The target is a VRR-NUC domain-containing protein from Vibrio, or possibly one domain of it. The site is a surface of helices, strands and loops that mixes charged and nonpolar side chains. The binder is a nanobody, numbered sequentially along its chain rather than by an antibody scheme. All structures and binding effects here are computed, not measured.

Target sequence: MSSVFDSALDALIQSKSSKRGLKYSKADSSPTRVEREAPEQKALVDWANVTTIAGYRIGEYLTHVPNEGKRGPLAQKQFKELGGKAGYPDLILDIPTKKYHGLRIEMKPPRQYRSKLSPAQKEWQERLNKVGYLAVVCYGLEEARSVIGAYLDSSD

Starting nanobody: QVQLQESGGGLVQAGGSLRLSCTVSGRTFFVYTLGWFRQAAGKGREFVAAMNVIFGNTYHTDSVKGRFTISKDSAKNTMYLQMNSLKPEDTAVYYCAHSDSVTGFLSPEDVDNWGQGTQVTVSS

Here is the predicted structure of the unmutated complex.
Amino acid sequence: MSSVFDSALDALIQSKSSKRGLKYSKADSSPTRVEREAPEQKALVDWANVTTIAGYRIGEYLTHVPNEGKRGPLAQKQFKELGGKAGYPDLILDIPTKKYHGLRIEMKPPRQYRSKLSPAQKEWQERLNKVGYLAVVCYGLEEARSVIGAYLDSSD
Amino acid sequence: QVQLQESGGGLVQAGGSLRLSCTVSGRTFFVYTLGWFRQAAGKGREFVAAMNVIFGNTYHTDSVKGRFTISKDSAKNTMYLQMNSLKPEDTAVYYCAHSDSVTGFLSPEDVDNWGQGTQVTVSS
């Protein structure tokens, strides 16, 4: 019996068993958290740009929210003055369903890296779900693809 | 903090049934996957069954398929494991487990929070 949850579990098993996860550069023998996330997010964006589900070209509706980044003191002050808030999810899928107003994805590297949500990220997840968005955390490309598929299939 | 509390364990004869309960409290908006692991004496924790609480999908390890059923009561924030046709091999401490990943977990390292565990003993 094949379901989106079962498919996501199978993909996770395959990723851990085969060691066929996304490659990181050799120069990154000890990559930071951000360096572990970026390849997975880029791969998801590349996939979205060539993928159609339920009549939607995913890349036309999936966008990145550039909330992260290293800023000098002046740039950080300006970010806050213009209403920037830490911890908002990395990705928005702006396709509504009967149950949800849209999908918000916090990207994390594959689960073997044991990334955790920051307090600000947790607050945003809670806030968004309370008001009718589906906000989720996805550990790597495989989880994100599975979530997008399930979101679009099960809700309409 | 998500908190998990198991109940329903006990001693039962082979062929009998038990229903385990796991009540979820705290910041439940992060609870996307709930499931059960078990640990027999001298062994590691092994996966038994899981449910995605958003999409409703379930998964069971092969050794319990057809005998164990995972379900939930959303009004009570409670997940259940109905265990039928119990065998002595099912004797273990059963742990409720949670993950903030929609795709769930397969090994103990993927679990974000554990319950305290409840003993199930199946006598021959």

Replacements are always in the nanobody, and each design is compared with the working design, the best so far.

We begin with Ser101Lys in CDR3. The starting nanobody cannot be placed reliably on the target, so the serine has no known partners. Predicted affinity rises. A pose emerges in which Lys101 lies against the target's Arg111. Since both are positive, the benefit may come from lysine's long hydrocarbon stem. This becomes the working design.

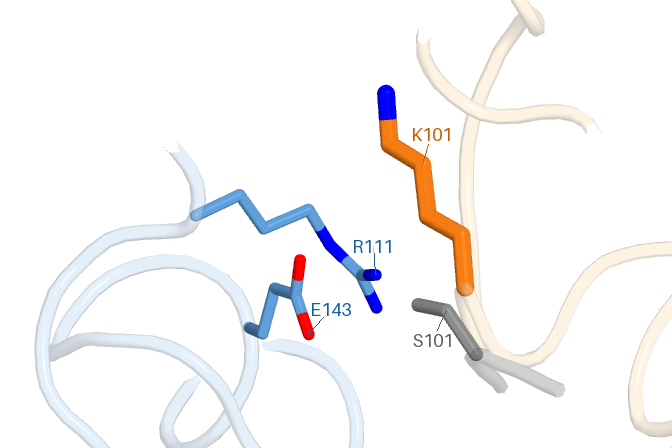
Ser101Lys near target Arg111 and Glu143, with the old binder overlaid on the new pose, the old side chain gray, the new one orange and target residues blue. Each close-up shows one of several predicted models, with close polar atoms joined by dashes; a bond that most other predictions lack is treated as absent in the text.

Next comes Phe30Leu/Asp100Glu. Phe30 in CDR1 rests on the target's Leu117, Lys122 and Gln125, while Asp100 in CDR3 forms a salt bridge with target Arg111 and hydrogen bonds to that residue and Tyr139. Predicted affinity falls sharply, and no reliable pose remains. Both replacements preserve chemical character but alter shape, and this design cannot tell us which is responsible.

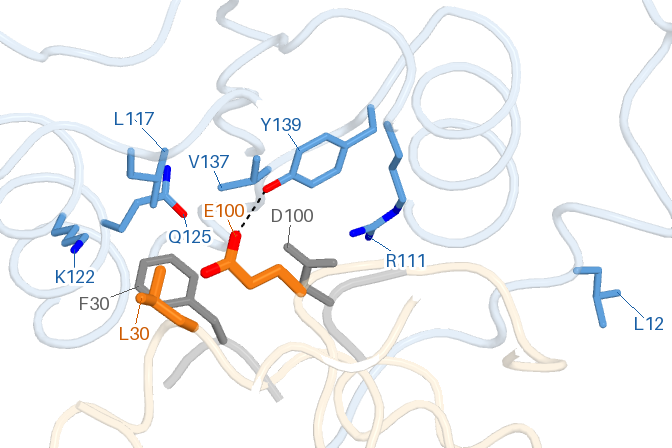
Phe30Leu/Asp100Glu, with target residues including Arg111, Leu117, Lys122, Gln125 and Tyr139.

Asn57Lys/Glu109Leu changes a CDR2 and a CDR3 residue, neither in steady contact with the target. Here predicted affinity rises. Leu109 settles against target Arg111 and Gln112, and Lys57 grazes Ala150 and Asp153. The pose shifts, bringing binder Phe55 against Ser154 and Lys101 against Glu143, and letting Thr103 hydrogen-bond to Ser146. Leucine plausibly suits the carbon stems of its polar neighbours, but the credit belongs to the pair, and both are carried forward.

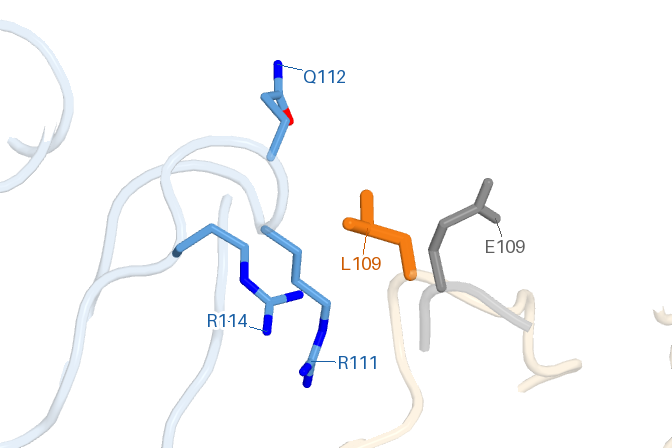
Glu109Leu beside target Arg111, Gln112 and Arg114.

Phe105Arg replaces a CDR3 ring that has no consistent partner on the target. Predicted affinity holds roughly level. The arginine finds no partner either, which suggests that this position lies outside the interface, although binder Phe29 loses contact with target Gln125 and Asn129. The working design keeps Phe105.

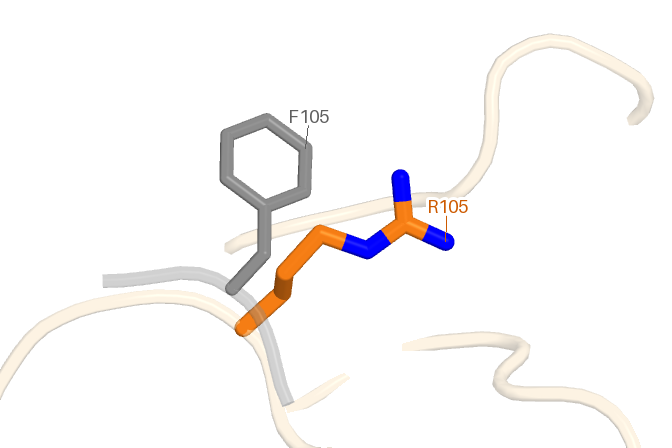
Phe105Arg, with no target residue near enough to draw.

Consider Tyr32Ser/Asp100Glu/Leu109Ile. Tyr32 in CDR1 hydrogen-bonds to the backbone of target Ala135 and touches Val136, Asp100 holds Arg111 and Tyr139, and Leu109 covers Arg111 and Gln112. The result is a steep fall in predicted affinity, with no dependable pose. Asp100Glu is shared with the earlier design that lost its pose, making it a suspect, but the other replacements could contribute.

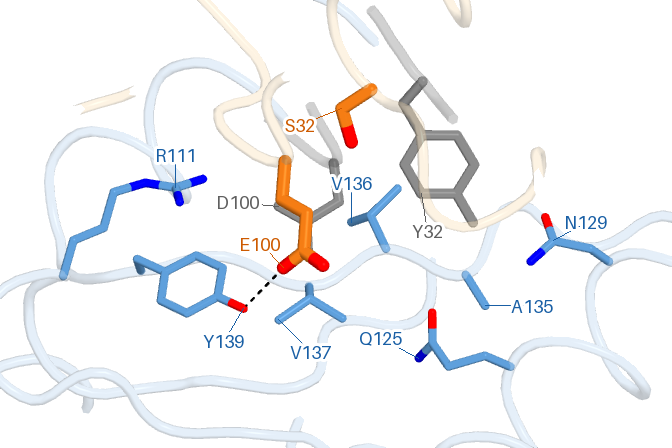
Asp100Glu and Tyr32Ser, with target residues including Arg111, Ala135, Val136 and Tyr139.

Phe30Asn removes the ring lying across target Leu117, Lys122 and Gln125. Predicted affinity falls. Asn30 only brushes Leu117, Gln125 and Val137, and the pose shifts as binder Phe29 moves onto Leu117 and Lys122. Thr103 loses its hydrogen bond to Ser146, and Leu109 leaves Arg111. A small amide apparently cannot cover this patch as a broad nonpolar ring does, so Phe30 stays.

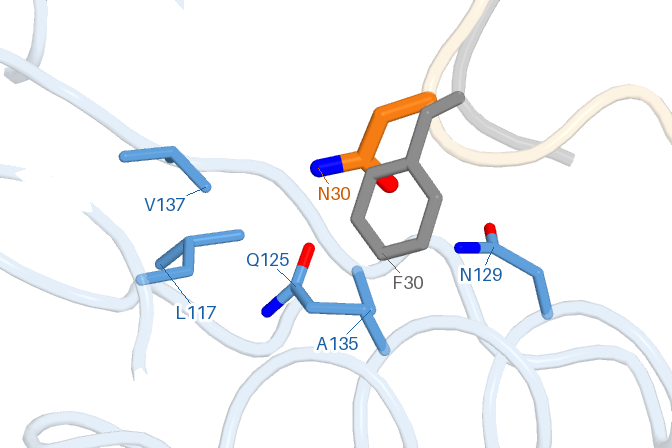
Phe30Asn near target Leu117, Gln125 and Val137, with the old binder overlaid on the new pose.

In Phe55Tyr/Thr103Ser/Leu109Ile, each replacement is chemically conservative. Phe55 sits among target Leu134, Ala150, Tyr151 and Ser154, Thr103 touches and hydrogen-bonds to Ser146, and Leu109 meets Arg111 and Gln112. Predicted affinity falls a long way, and the binder can no longer be placed with confidence. An added hydroxyl, a missing methyl or a relocated branch could each spoil a close fit, and we cannot separate them.

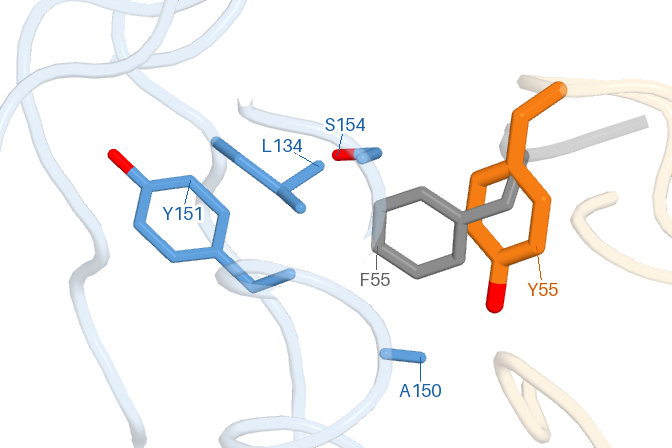
Phe55Tyr overlaid on the earlier pose, among target Leu134, Ala150, Tyr151 and Ser154.

Now take Arg27Gln/Tyr32Asn/Val53Thr. Arg27 in CDR1 forms a salt bridge with target Glu126, Tyr32 engages Ala135 and Val136, and Val53 in CDR2 makes no lasting contact. Predicted affinity rises. None of the new residues touches the target steadily, and although binder Asp100 now also packs against Tyr139, the contacts do not readily explain the gain. Evidently a design can do without the old Arg27 and Tyr32 interactions. All three replacements enter the working design.

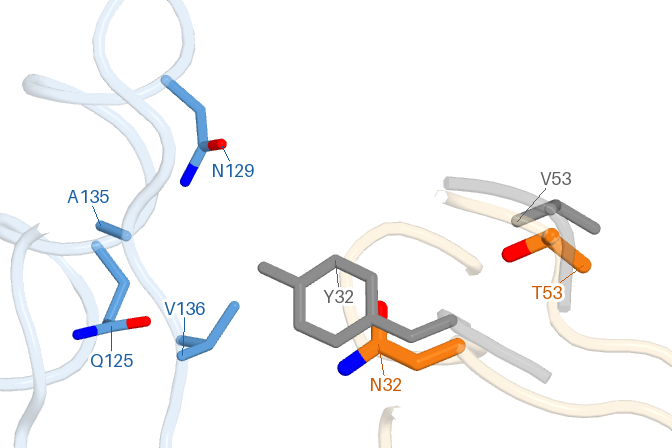
Tyr32Asn and Val53Thr, with target Gln125, Asn129, Ala135 and Val136.

Lys101Ser restores the original residue where lysine now lies against target Arg111 and Glu143. A large fall in predicted affinity follows. Ser101 hydrogen-bonds to both and touches Tyr139, but the pose shifts. Binder Thr103 loses its bond to Ser146 and meets Glu143, Lys57 meets Phe5, and Leu109 leaves Arg111 and Gln112. New hydrogen bonds need not mean a better interface. Lysine is retained, and its length, perhaps aided by its charge near Glu143, seems to keep CDR3 seated.

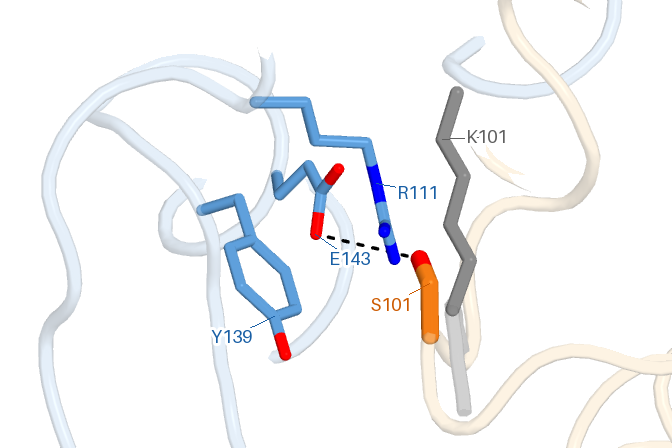
Lys101Ser near target Arg111, Tyr139 and Glu143, with the old binder overlaid on the new pose.

Phe55Leu exchanges the ring among target Leu134, Ala150, Tyr151 and Ser154 for a branched aliphatic group. Predicted affinity falls heavily. Leu55 reaches only Ala150, so being hydrophobic appears insufficient here without the ring's reach and flat face. Phe55 remains.

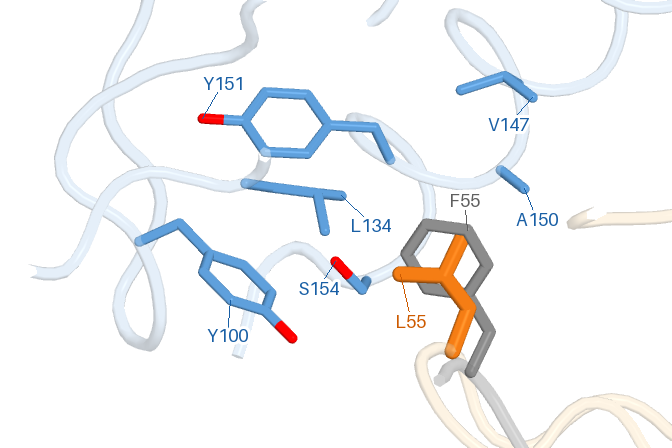
Phe55Leu, with target residues including Leu134, Ala150, Tyr151 and Ser154.

Ile54Phe/Asp100Leu alters the CDR2 residue touching target Leu134 and the aspartate that engages Arg111 and Tyr139. This pair brings a marked fall in predicted affinity and leaves no trustworthy pose. Leucine can form neither the salt bridge nor the side-chain hydrogen bond, which is a likely cost. The larger ring at 54 might also crowd the interface, but it is not tested alone.

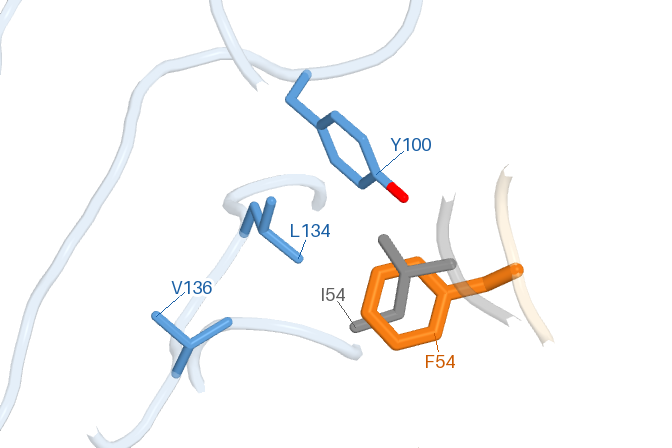
Ile54Phe overlaid on the earlier pose, near target Tyr100, Leu134 and Val136.

Val102Asn/Asp110Trp changes two CDR3 residues. Val102 nestles against target Val136 and Val147, and Asp110 forms a salt bridge with Arg111 while sitting near the like-charged Glu143. Predicted affinity falls severely, and the pose becomes uncertain. Placing an amide against nonpolar valines could be costly, as could trading a charge pair for a bulky indole. Neither replacement is kept.

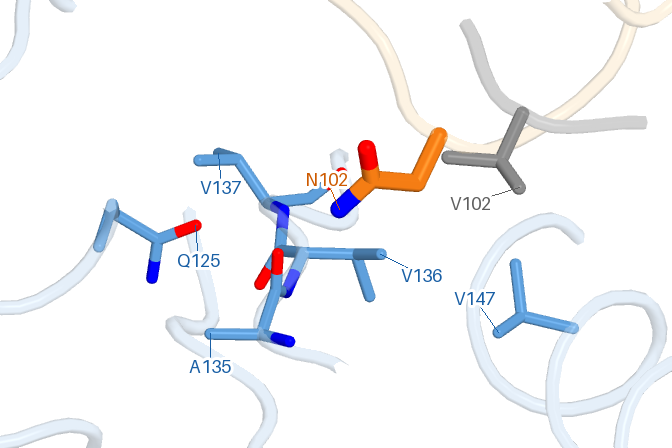
Val102Asn overlaid on the earlier pose, with target residues including Val136, Val137 and Val147.

With Phe29Tyr/Asp110Ser, we change the CDR1 ring resting on target Gln125, Glu126 and Asn129, along with the aspartate paired with Arg111. Predicted affinity falls. Tyr29 keeps the packing and adds hydrogen bonds to Asn129 and the Gln125 backbone. Ser110 still touches Arg111 but cannot form the salt bridge, and another, between binder Lys57 and target Asp153, disappears. The lost charge pairs may outweigh the new bonds, though tyrosine itself may also be unfavorable.

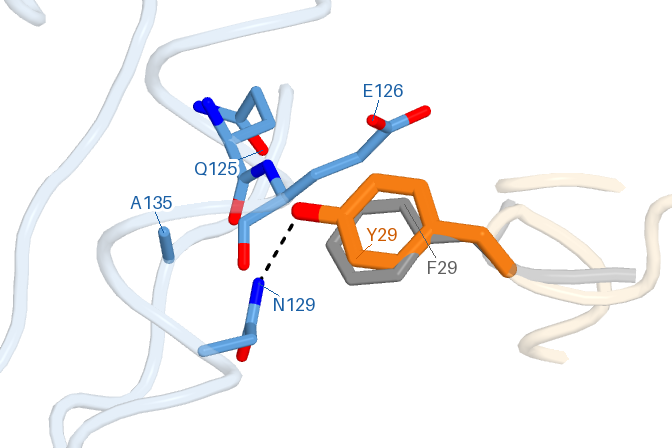
Phe29Tyr near target Gln125, Glu126 and Asn129, with the old binder overlaid on the new pose.

Phe29Trp enlarges that same ring over target Gln125, Glu126 and Asn129. For this design, predicted affinity falls. Trp29 keeps those partners and also reaches Lys122, but binder Lys101 loses contact with Arg111. Extra bulk in CDR1 may disturb how CDR3 sits, and the working design keeps Phe29.

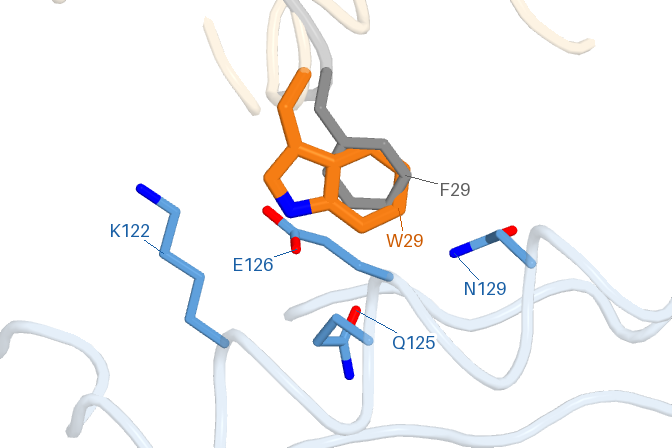
Phe29Trp against target Lys122, Gln125, Glu126 and Asn129.

Asp100Glu, by itself, adds one methylene to the residue that pairs with target Arg111 and both touches and hydrogen-bonds to Tyr139. Predicted affinity falls sharply. Glu100 keeps Tyr139 but loses the salt bridge, while binder Thr103 loses its bond to Ser146 and Leu109 slips off Arg111. The charge is unchanged, so its placement seems to be what matters. This replacement could account for much of the loss in the earlier designs containing it.

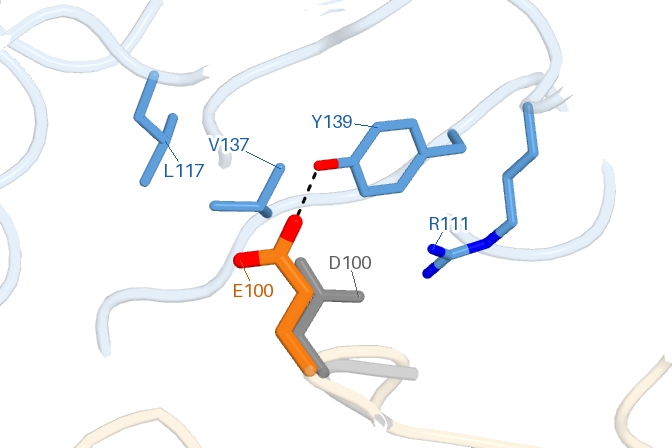
Asp100Glu, with target Arg111, Leu117, Val137 and Tyr139.

The best design overall is therefore Arg27Gln/Tyr32Asn/Val53Thr/Asn57Lys/Ser101Lys/Glu109Leu. Its predicted affinity is far above that of the start, and its interface is modelled with moderate confidence.

Final nanobody: QVQLQESGGGLVQAGGSLRLSCTVSGQTFFVNTLGWFRQAAGKGREFVAAMNTIFGKTYHTDSVKGRFTISKDSAKNTMYLQMNSLKPEDTAVYYCAHSDKVTGFLSPLDVDNWGQGTQVTVSS

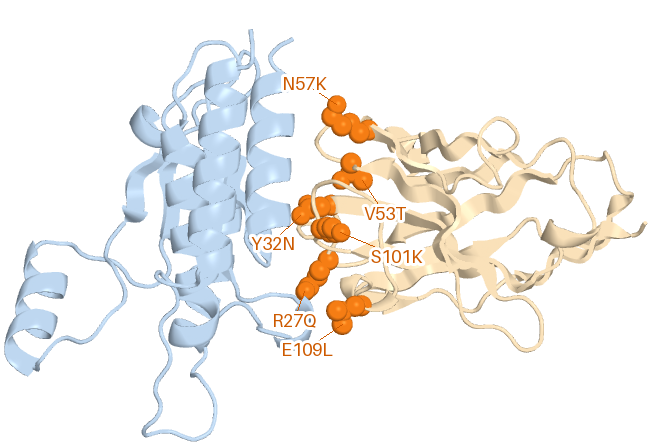
The final complex, with the target pale blue, the binder pale orange and side chains that differ from the start as orange spheres.

What does this target want? The predictions favor a CDR3 built around target Arg111, with a short acid at binder position 100 that also engages Tyr139, and a long lysine at 101 reaching Glu143. They favor phenylalanine at 55 for the patch around target Leu134 and Tyr151, at 30 over Leu117 and Lys122, and at 29 along Gln125, Glu126 and Asn129. Single replacements support each of these choices.

Evidence from combined replacements is less decisive, but it points to keeping nonpolar Ile54 on target Leu134, Val102 on Val136 and Val147, and Leu109 on Arg111 and Gln112. It also supports Thr103 bonded to Ser146, with Lys57 and Asp110 as charge partners for Asp153 and Arg111. The predictions argue against lengthening the acid at 100, cutting 101 back to serine, shrinking the side chains at 30 or 55, or enlarging the ring at 29. At these positions, size and shape appear to count as much as chemical class.